Our target is a transcriptional regulator from Escherichia coli, or possibly one domain of it, with this sequence: MRGEGGVPEEQYWLLIEISSIHSEKVINALRDYMVFGGRRKDVCKRYGVSQSYFSCSLKRFLYIHQVVGRLVFFYMSEKDIPYAE

The binder was an antibody Fv with a heavy chain (HC) and a light chain (LC), each numbered sequentially, and it began as follows: VH: EVQLQESGPSLVKPSQTLSLTCSVTGDSSTDGQWSWIRKFPGNKLEYMGYILSNGGTYYHPSLKSRISITRDTSKNQHYLQLSSVTTEDTATYYCANHVDGYWGEGTLVTVSA VL: DIVLTQSPATLSVTPGDSVSLSCRASQSITRGLHWYQQKSHESPRLLIKYINERASGIPSRFSGSGSGTDFTLSINSVETEDFGMYFCQQSGNDPSTFGGGTKLEIK

Predicted complex (target, then binder):
Amino acid sequence: MRGEGGVPEEQYWLLIEISSIHSEKVINALRDYMVFGGRRKDVCKRYGVSQSYFSCSLKRFLYIHQVVGRLVFFYMSEKDIPYAE
Amino acid sequence: EVQLQESGPSLVKPSQTLSLTCSVTGDSSTDGQWSWIRKFPGNKLEYMGYILSNGGTYYHPSLKSRISITRDTSKNQHYLQLSSVTTEDTATYYCANHVDGYWGEGTLVTVSA
Amino acid sequence: DIVLTQSPATLSVTPGDSVSLSCRASQSITRGLHWYQQKSHESPRLLIKYINERASGIPSRFSGSGSGTDFTLSINSVETEDFGMYFCQQSGNDPSTFGGGTKLEIK
Repeated sequence: MRGEGGVPEEQYWLLIEISSIHSEKVINALRDYMVFGGRRKDVCKRYGVSQSYFSCSLKRFLYIHQVVGRLVFFYMSEKDIPYAE
Repeated sequence: EVQLQESGPSLVKPSQTLSLTCSVTGDSSTDGQWSWIRKFPGNKLEYMGYILSNGGTYYHPSLKSRISITRDTSKNQHYLQLSSVTTEDTATYYCANHVDGYWGEGTLVTVSA
Repeated sequence: DIVLTQSPATLSVTPGDSVSLSCRASQSITRGLHWYQQKSHESPRLLIKYINERASGIPSRFSGSGSGTDFTLSINSVETEDFGMYFCQQSGNDPSTFGGGTKLEIK
């Protein structure tokens, strides 16, 4: 995972939607980190999230991201074209 | 709290390079995404591109061959260069910080012979 | 590119009226839909971020709603300072795109 921005924002929100991450503060901190390239320390301070709680939440988010990447194979068939962009 | 101000020439001749500066003051936490947007006559807005604090850039595909967005972190400045301009590039140019939705005051640039 | 279609193009109202402005997207948007106000000779001002979150300092008469492809900005009891242009923006897909705007004007 790149960790300093570059995740498309729509992808971020879809991953959050299927996650068990519900804290608005953490969701905002993770968004700024994953999508807009904020630094870990800055995003935690900005939204009032401890760095340890942020790290725990980030690990859960990245795990979901990884698993979704592996699931893509099961939604594709040779006739179905996944998103090619 | 964050203040953004565009500066640069208001008149540019066709085929020249348009160069604008965005100066940022205020907020001690200014990392993240910094964008350039322009507003054409007739109120149509176009997102031109952005630069991230790590130096990564994104450019609108229609501008990719002519646009450069750079930064100088020691001066808290971001720069737009748009080469080979035509009269169709006449617009008000804004810089913006994505985090809080702040936009600069905008600067009108006219491209005319 | 995601096309945002705003309607109506112009909305003429009397102060005190309540109004709804529409933004329709060519593709589904999960959260990255925002609303701006721009008055004459001013820069855009963020009103609503992420569909329904009021930006700092924005009066409670402004609210946002919607999901999928259909989004609405609501102004409860329009005040004289509310006249001007309103536009939506999507940030979820590059390039970010803007709607064509709705002009709110005095009847």

The site combined helical residues, including Glu9, Glu10, Trp13, Arg31, Phe36 and Arg46, with loops around Glu4 and Gly37. At the start, the LC faced the target's Glu9, Glu10 and Trp13, while the HC covered Phe36, Arg46 and the loops. All the structures and binding effects here were computed, so however plausible, they remain unmeasured predictions. Each variant was built on the best design so far, which I'll call the baseline.

The first variant combined HC S53A, LC G32S and LC N93K, and it was predicted to bind better. In CDR-L1, Gly32 had only grazed the target's Trp13, whereas serine hydrogen-bonded to both Trp13 and Glu9. LC Lys93 settled against Glu10, a sensible neighbour for a positive side chain, and LC Gly92 added a backbone hydrogen bond to Glu9. These gains probably outweighed the bond that HC Ser53 had made to the target's Gly37 backbone. All three mutations entered the baseline.

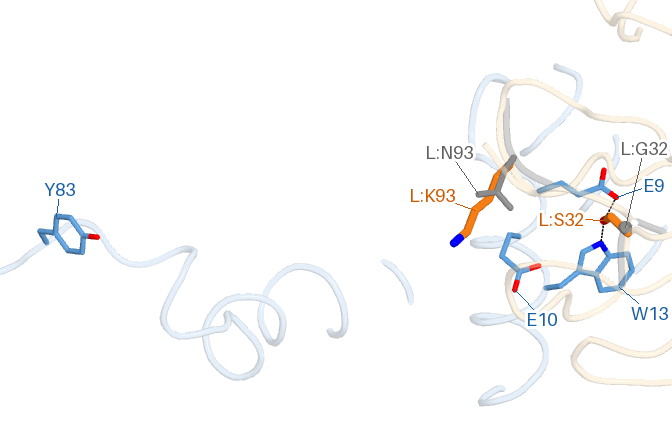
LC G32S and N93K near the target's Glu9, Glu10 and Trp13, with old side chains gray, new ones orange and target residues blue. The close-ups each come from a single predicted structure, whose polar contacts are dashed; the text counts only contacts that most of the models share.

Next came HC H98F with LC Y50W, which underperformed in silico. HC Phe98 lay against the target's Phe36, as histidine had. In CDR-L2, Tyr50 had hydrogen-bonded to Glu9 and rested on Trp13. Tryptophan gave up both, reaching Asp32, Val35 and Phe36 in a different pose. The larger ring, lacking tyrosine's hydroxyl, may have fitted poorly, but either mutation could have been responsible.

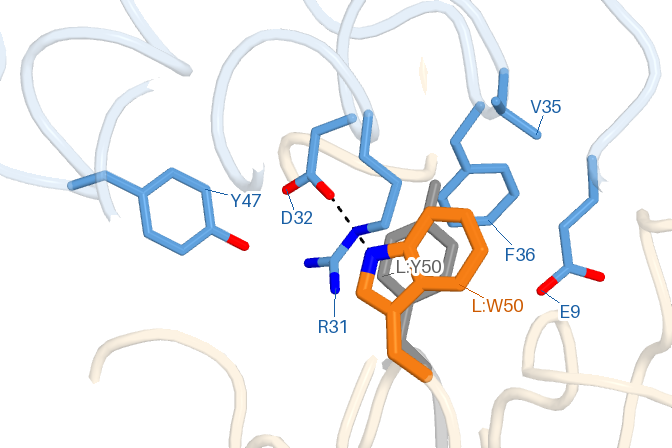
LC Y50W near the target's Glu9, Arg31, Asp32, Val35 and Phe36, with the old binder superposed on the new pose.

With LC T30S alone, the modelled interaction got weaker. Threonine had hydrogen-bonded to the target's Glu10 through both backbone and side chain, while leaning on Trp13. Serine kept only the backbone bond. The missing methyl group had presumably supplied the packing and helped aim the hydroxyl, so the baseline kept threonine.

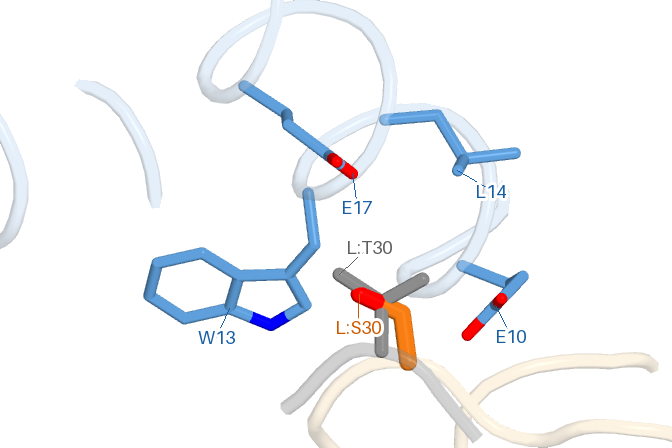
LC T30S beside the target's Glu10, Trp13, Leu14 and Glu17.

A variant carrying HC L52I, LC Y50S and LC S91F was predicted to bind far worse. It had no reliable pose, so we can only consider what was replaced. HC Leu52 had touched the target's Gly5 and Phe36, and LC Tyr50 and Ser91 had both hydrogen-bonded to Glu9. Serine is too short to stand in for tyrosine, and phenylalanine cannot donate a side-chain hydrogen bond.

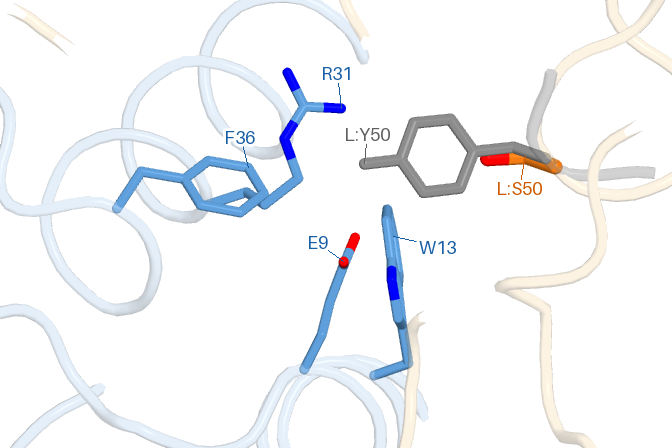
LC Y50S with the target's Glu9, Trp13, Arg31 and Phe36, the variant overlaid on the earlier pose.

LC I29T, on its own, was predicted to be strongly deleterious. Isoleucine had hardly touched the target's Glu10, and threonine made no lasting contact. Yet neighbouring LC Thr30 lost its hydrogen bonds to Glu10, and LC Gly92 lost its bond to Glu9. I would infer that the hydrophobic isoleucine supported the loops from behind, holding other residues in position.

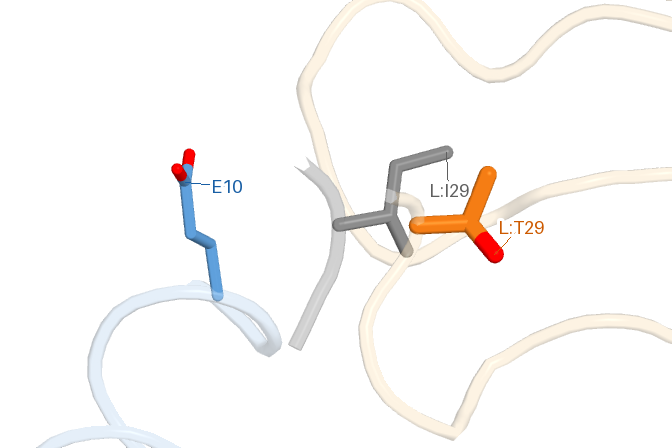
LC I29T and the target's Glu10.

Then came HC D31Q, A53V and V99L, and the modelled interaction got much weaker. Glutamine removed a like-charge pairing with the target's Asp42, and Leu99 reached Asp32 as well as Phe36, while Val53 held no contact. The pose shifted, however, taking HC Leu52 off Gly5 and Phe36 and breaking the backbone bond from LC Thr30 to Glu10. A new salt bridge from HC Asp100 to Arg46 evidently did not compensate.

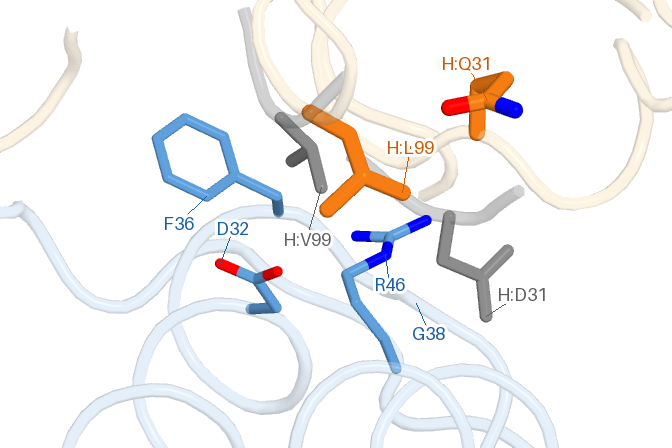
HC D31Q and V99L near the target's Asp32, Phe36, Gly38 and Arg46, with the old binder superposed on the new pose.

The single mutation HC V99P, in CDR-H3, outperformed the baseline in silico. Valine had rested on the target's Phe36, and proline contacted both Phe36 and Arg31. Next door, HC His98 gained a hydrogen bond to Glu9, although HC Leu52 left Gly5. Proline restricts the backbone, so it may have held this short loop in a favourable shape. It was carried forward.

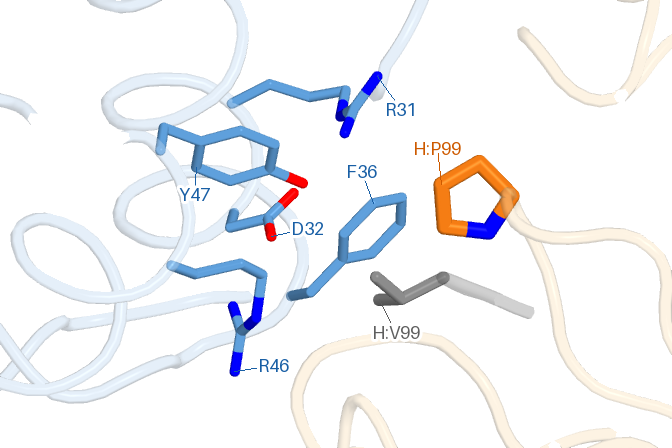
HC V99P among the target's Arg31, Asp32, Phe36, Arg46 and Tyr47.

HC S29I and H98R together were predicted to be beneficial. Arginine replaced histidine's hydrogen bond to the target's Glu9 with a salt bridge and still lay against Phe36, as suits a long side chain with a charged tip. Ile29 lost serine's bond to Arg46, but HC Asp27 formed a salt bridge there, and HC Ala53 gained a backbone bond to Phe36. Arginine was the likelier contributor, though this comparison could not separate them. Both joined the baseline.

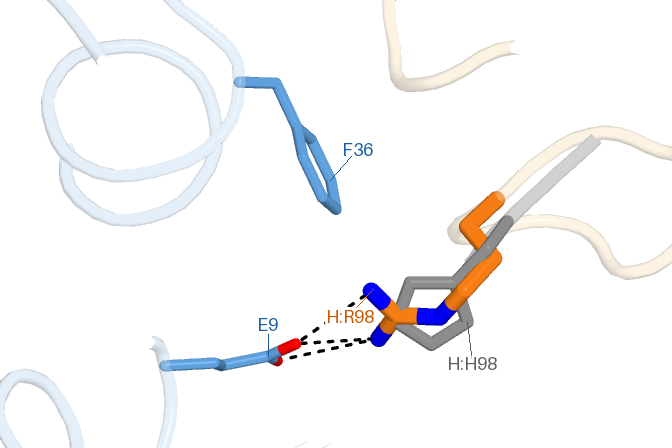
HC H98R with the target's Glu9 and Phe36.

The combination of HC D27G, D31S and R98F underperformed badly in silico. Both aspartates had formed salt bridges with the target's Arg46, and HC Arg98 with Glu9. None of the replacements was charged. Phe98 still touched Phe36, but the pose shifted and HC Leu52 and Ala53 lost their hold on that residue. Losing charge pairing at both places was a plausible cause.

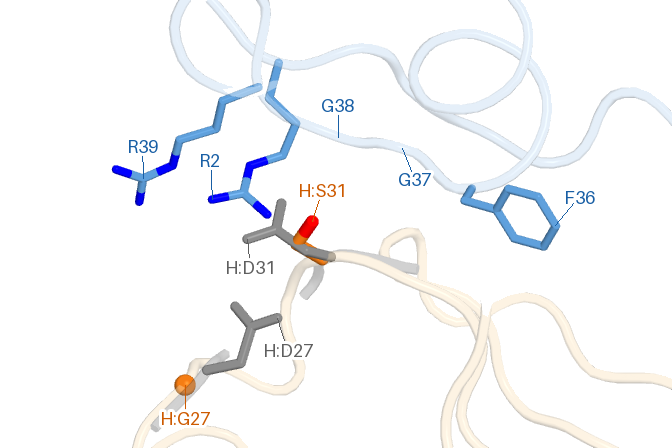
HC D31S and D27G near the target's Arg2 and Phe36 through Arg39, with the old binder superposed on the new pose.

For HC G32A with LC S91L, the prediction was much worse binding, and no dependable pose emerged. HC Gly32 had just brushed the target's Phe36, and LC Ser91, in CDR-L3, had hydrogen-bonded to Glu9. Leucine would put a bulkier, nonpolar group beside that carboxylate, while alanine might have restricted a backbone that needed glycine's freedom.

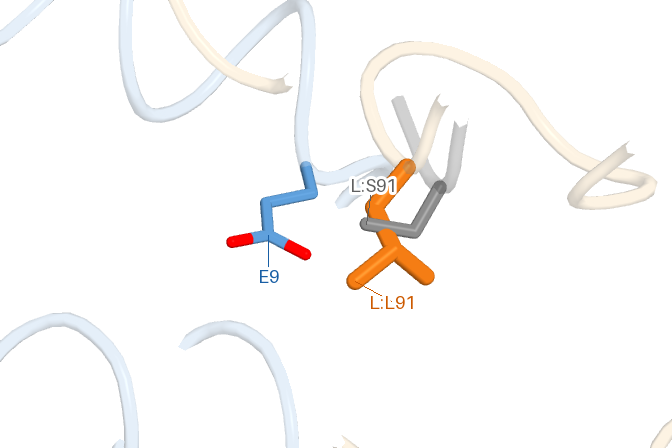
LC S91L and the target's Glu9, the variant overlaid on the earlier pose.

HC Q33I, HC R98W and LC T30K were together predicted to be highly deleterious. Without a trustworthy pose, their new contacts were unknown. HC Gln33 and Arg98 had both lain against the target's Phe36, and tryptophan could not reproduce the salt bridge to Glu9. Lysine might seem suited to Glu10, but it lacks the compact shape with which LC Thr30 had served both Glu10 and Trp13.

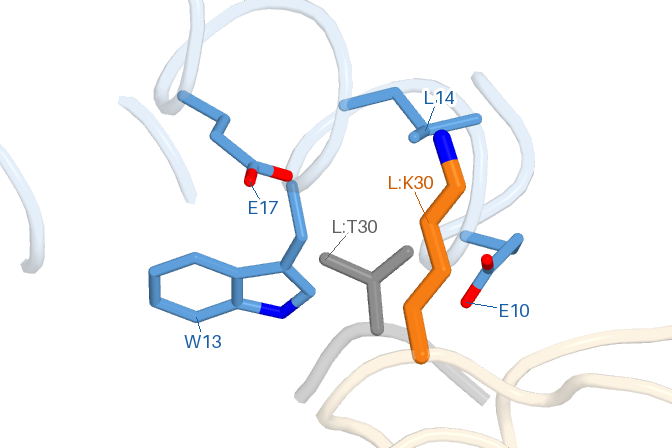
LC T30K near the target's Glu10, Trp13, Leu14 and Glu17, the variant overlaid on the earlier pose.

HC R98E reversed a single charge, and the modelled interaction got far weaker. Glutamate still touched the target's Phe36, but the salt bridge to Glu9 disappeared, as did the more distant one between HC Asp27 and Arg46. With only one mutation involved, this was good evidence that position 98 mattered, probably because an acid there faced another acid.

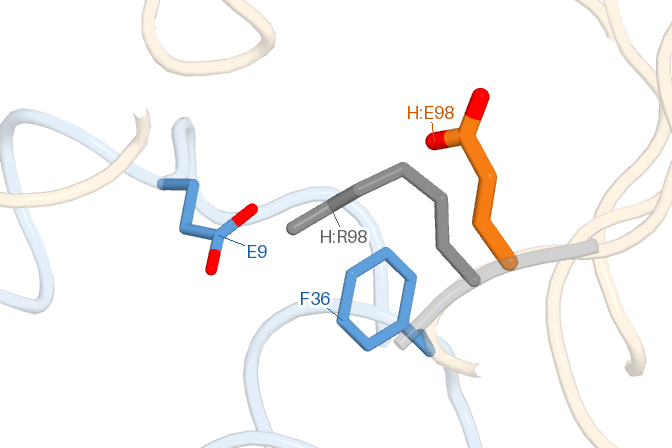
HC R98E with the target's Glu9 and Phe36.

Pairing HC N54T with LC Y50N gave a variant predicted to bind much worse. In CDR-H2, threonine touched the target's Arg2, Glu4 and Gly37 but lost asparagine's hydrogen bond to the Glu4 backbone. LC Tyr50 had bonded to Glu9 and Arg31 and packed against both of them and Trp13, whereas asparagine only skimmed Trp13 and Arg31. A small polar residue apparently could not fill the ring's place.

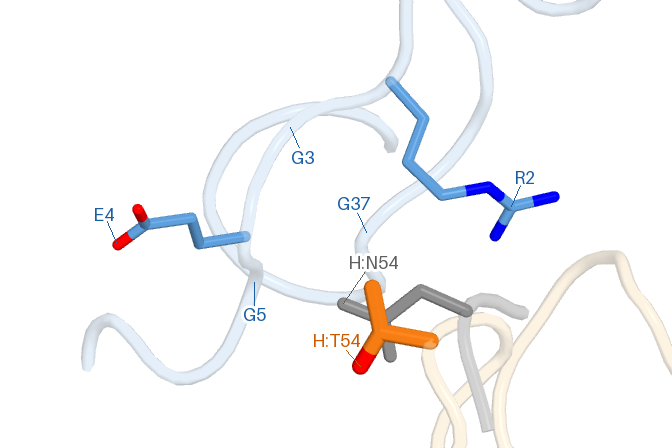
HC N54T beside the target's Arg2 through Gly5 and Gly37.

HC L52R, LC T30I and LC S91T together underperformed the baseline in silico. Arg52 contacted the target's Gly6 where leucine had contacted Phe36. Ile30 kept the packing on Trp13 but lost the bonds to Glu10, while Thr91 preserved the bond to Glu9, suggesting that a small hydroxyl residue could still fit. The pose shifted, and HC Asp27 and Asp31 both parted from Arg46.

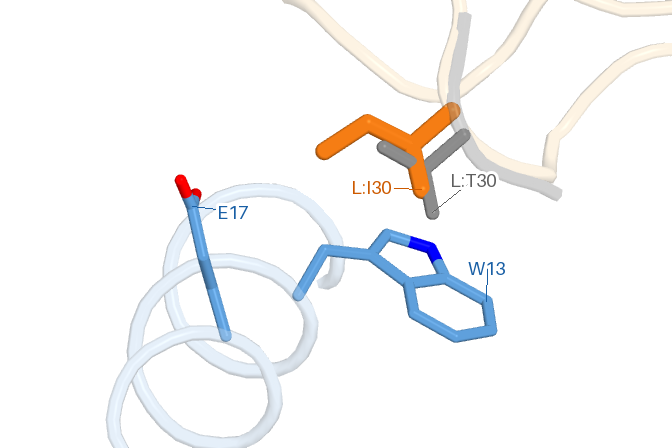
LC T30I near the target's Trp13 and Glu17, with the old binder superposed on the new pose.

With HC L52I, HC A53S and LC S32F, predicted binding was far worse, and the pose was unresolved. HC Leu52 and Ala53 had both engaged the target's Phe36, and their replacements were fairly conservative. The more drastic change was at LC Ser32, where phenylalanine removed the hydroxyl serving Glu9 and Trp13 and may have crowded them. That remained a suspicion, since it was not tested alone.

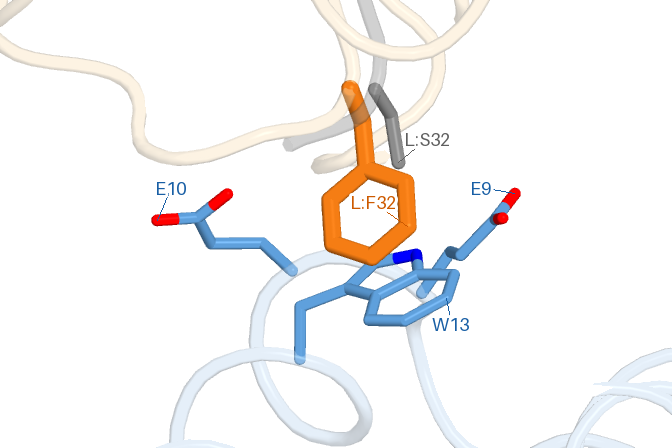
LC S32F with the target's Glu9, Glu10 and Trp13, the variant overlaid on the earlier pose.

HC N54K, HC R98H and LC Y50R were predicted to be severely deleterious as a set. No convincing pose was found. The original residues had hydrogen-bonded to the target's Glu4 backbone and, from both chains, anchored Glu9. Although the site carried several acids, added positive charge was no general remedy, and LC Arg50 might have been repelled by the target's Arg31.

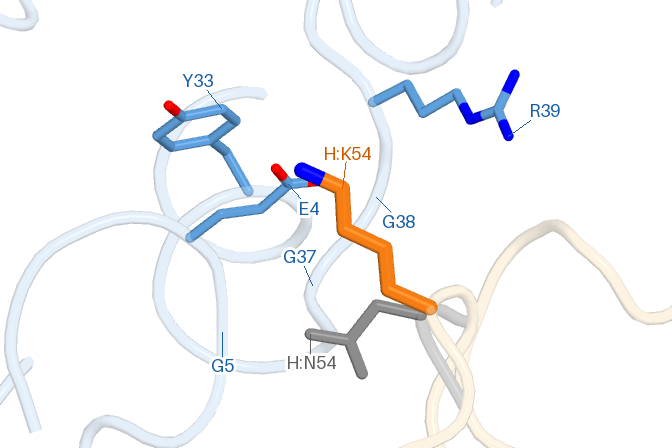
HC N54K near the target's Glu4, Gly5 and Gly37 through Arg39, the variant overlaid on the earlier pose.

HC G32L, HC P99A and LC G92S produced a much weaker modelled interaction, in a different pose. Leu32 reached the target's Arg39, but Ala99 lost proline's packing on Arg31 and only grazed Phe36. Ser92 hydrogen-bonded to Glu9, where glycine had bonded backbone to backbone with both Glu9 and Glu10. Replacing two glycines and a proline may well have reshaped the loops.

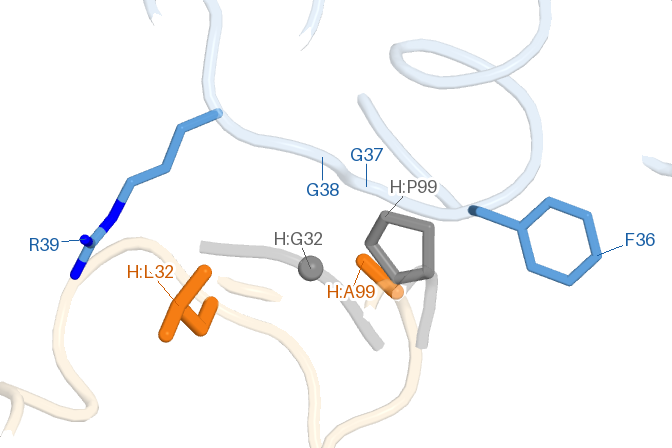
HC P99A and G32L near the target's Phe36 through Arg39, with the old binder superposed on the new pose.

The best design overall therefore carried HC S29I, S53A, H98R and V99P, with LC G32S and N93K. It had a confidently modelled interface and was predicted to bind far better than the starting antibody. Here is its sequence: VH: EVQLQESGPSLVKPSQTLSLTCSVTGDSITDGQWSWIRKFPGNKLEYMGYILANGGTYYHPSLKSRISITRDTSKNQHYLQLSSVTTEDTATYYCANRPDGYWGEGTLVTVSA VL: DIVLTQSPATLSVTPGDSVSLSCRASQSITRSLHWYQQKSHESPRLLIKYINERASGIPSRFSGSGSGTDFTLSINSVETEDFGMYFCQQSGKDPSTFGGGTKLEIK

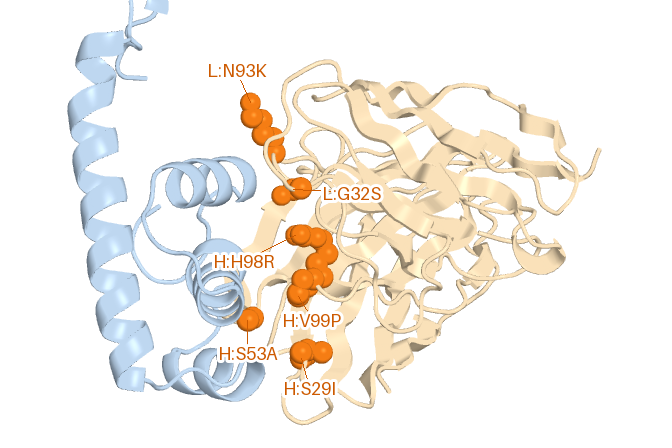
The final complex, with the target pale blue, the binder pale orange and side chains that differ from the start shown as orange spheres.

So what did this target want? The predictions favoured surrounding its Glu9 with a positive charge at HC 98, small hydroxyl side chains at LC 32 and 91, and tyrosine at LC 50. For Glu10 and Trp13, they favoured threonine at LC 30, apparently supported by hydrophobic Ile29, with LC Gly92 offering its backbone and LC Lys93 alongside. The target's Phe36 was best served by packing from HC Gln33, Leu52, Arg98 and Pro99, and its Arg46 by aspartates at HC 27 and 31.

The predictions argued against an acid at HC 98, and against trimming LC Thr30 or making LC Ile29 polar. Less certainly, because those mutations came in groups, they also disfavoured bulk at LC 32 or 91, replacing LC Tyr50, and giving up the glycines at HC 32 and LC 92.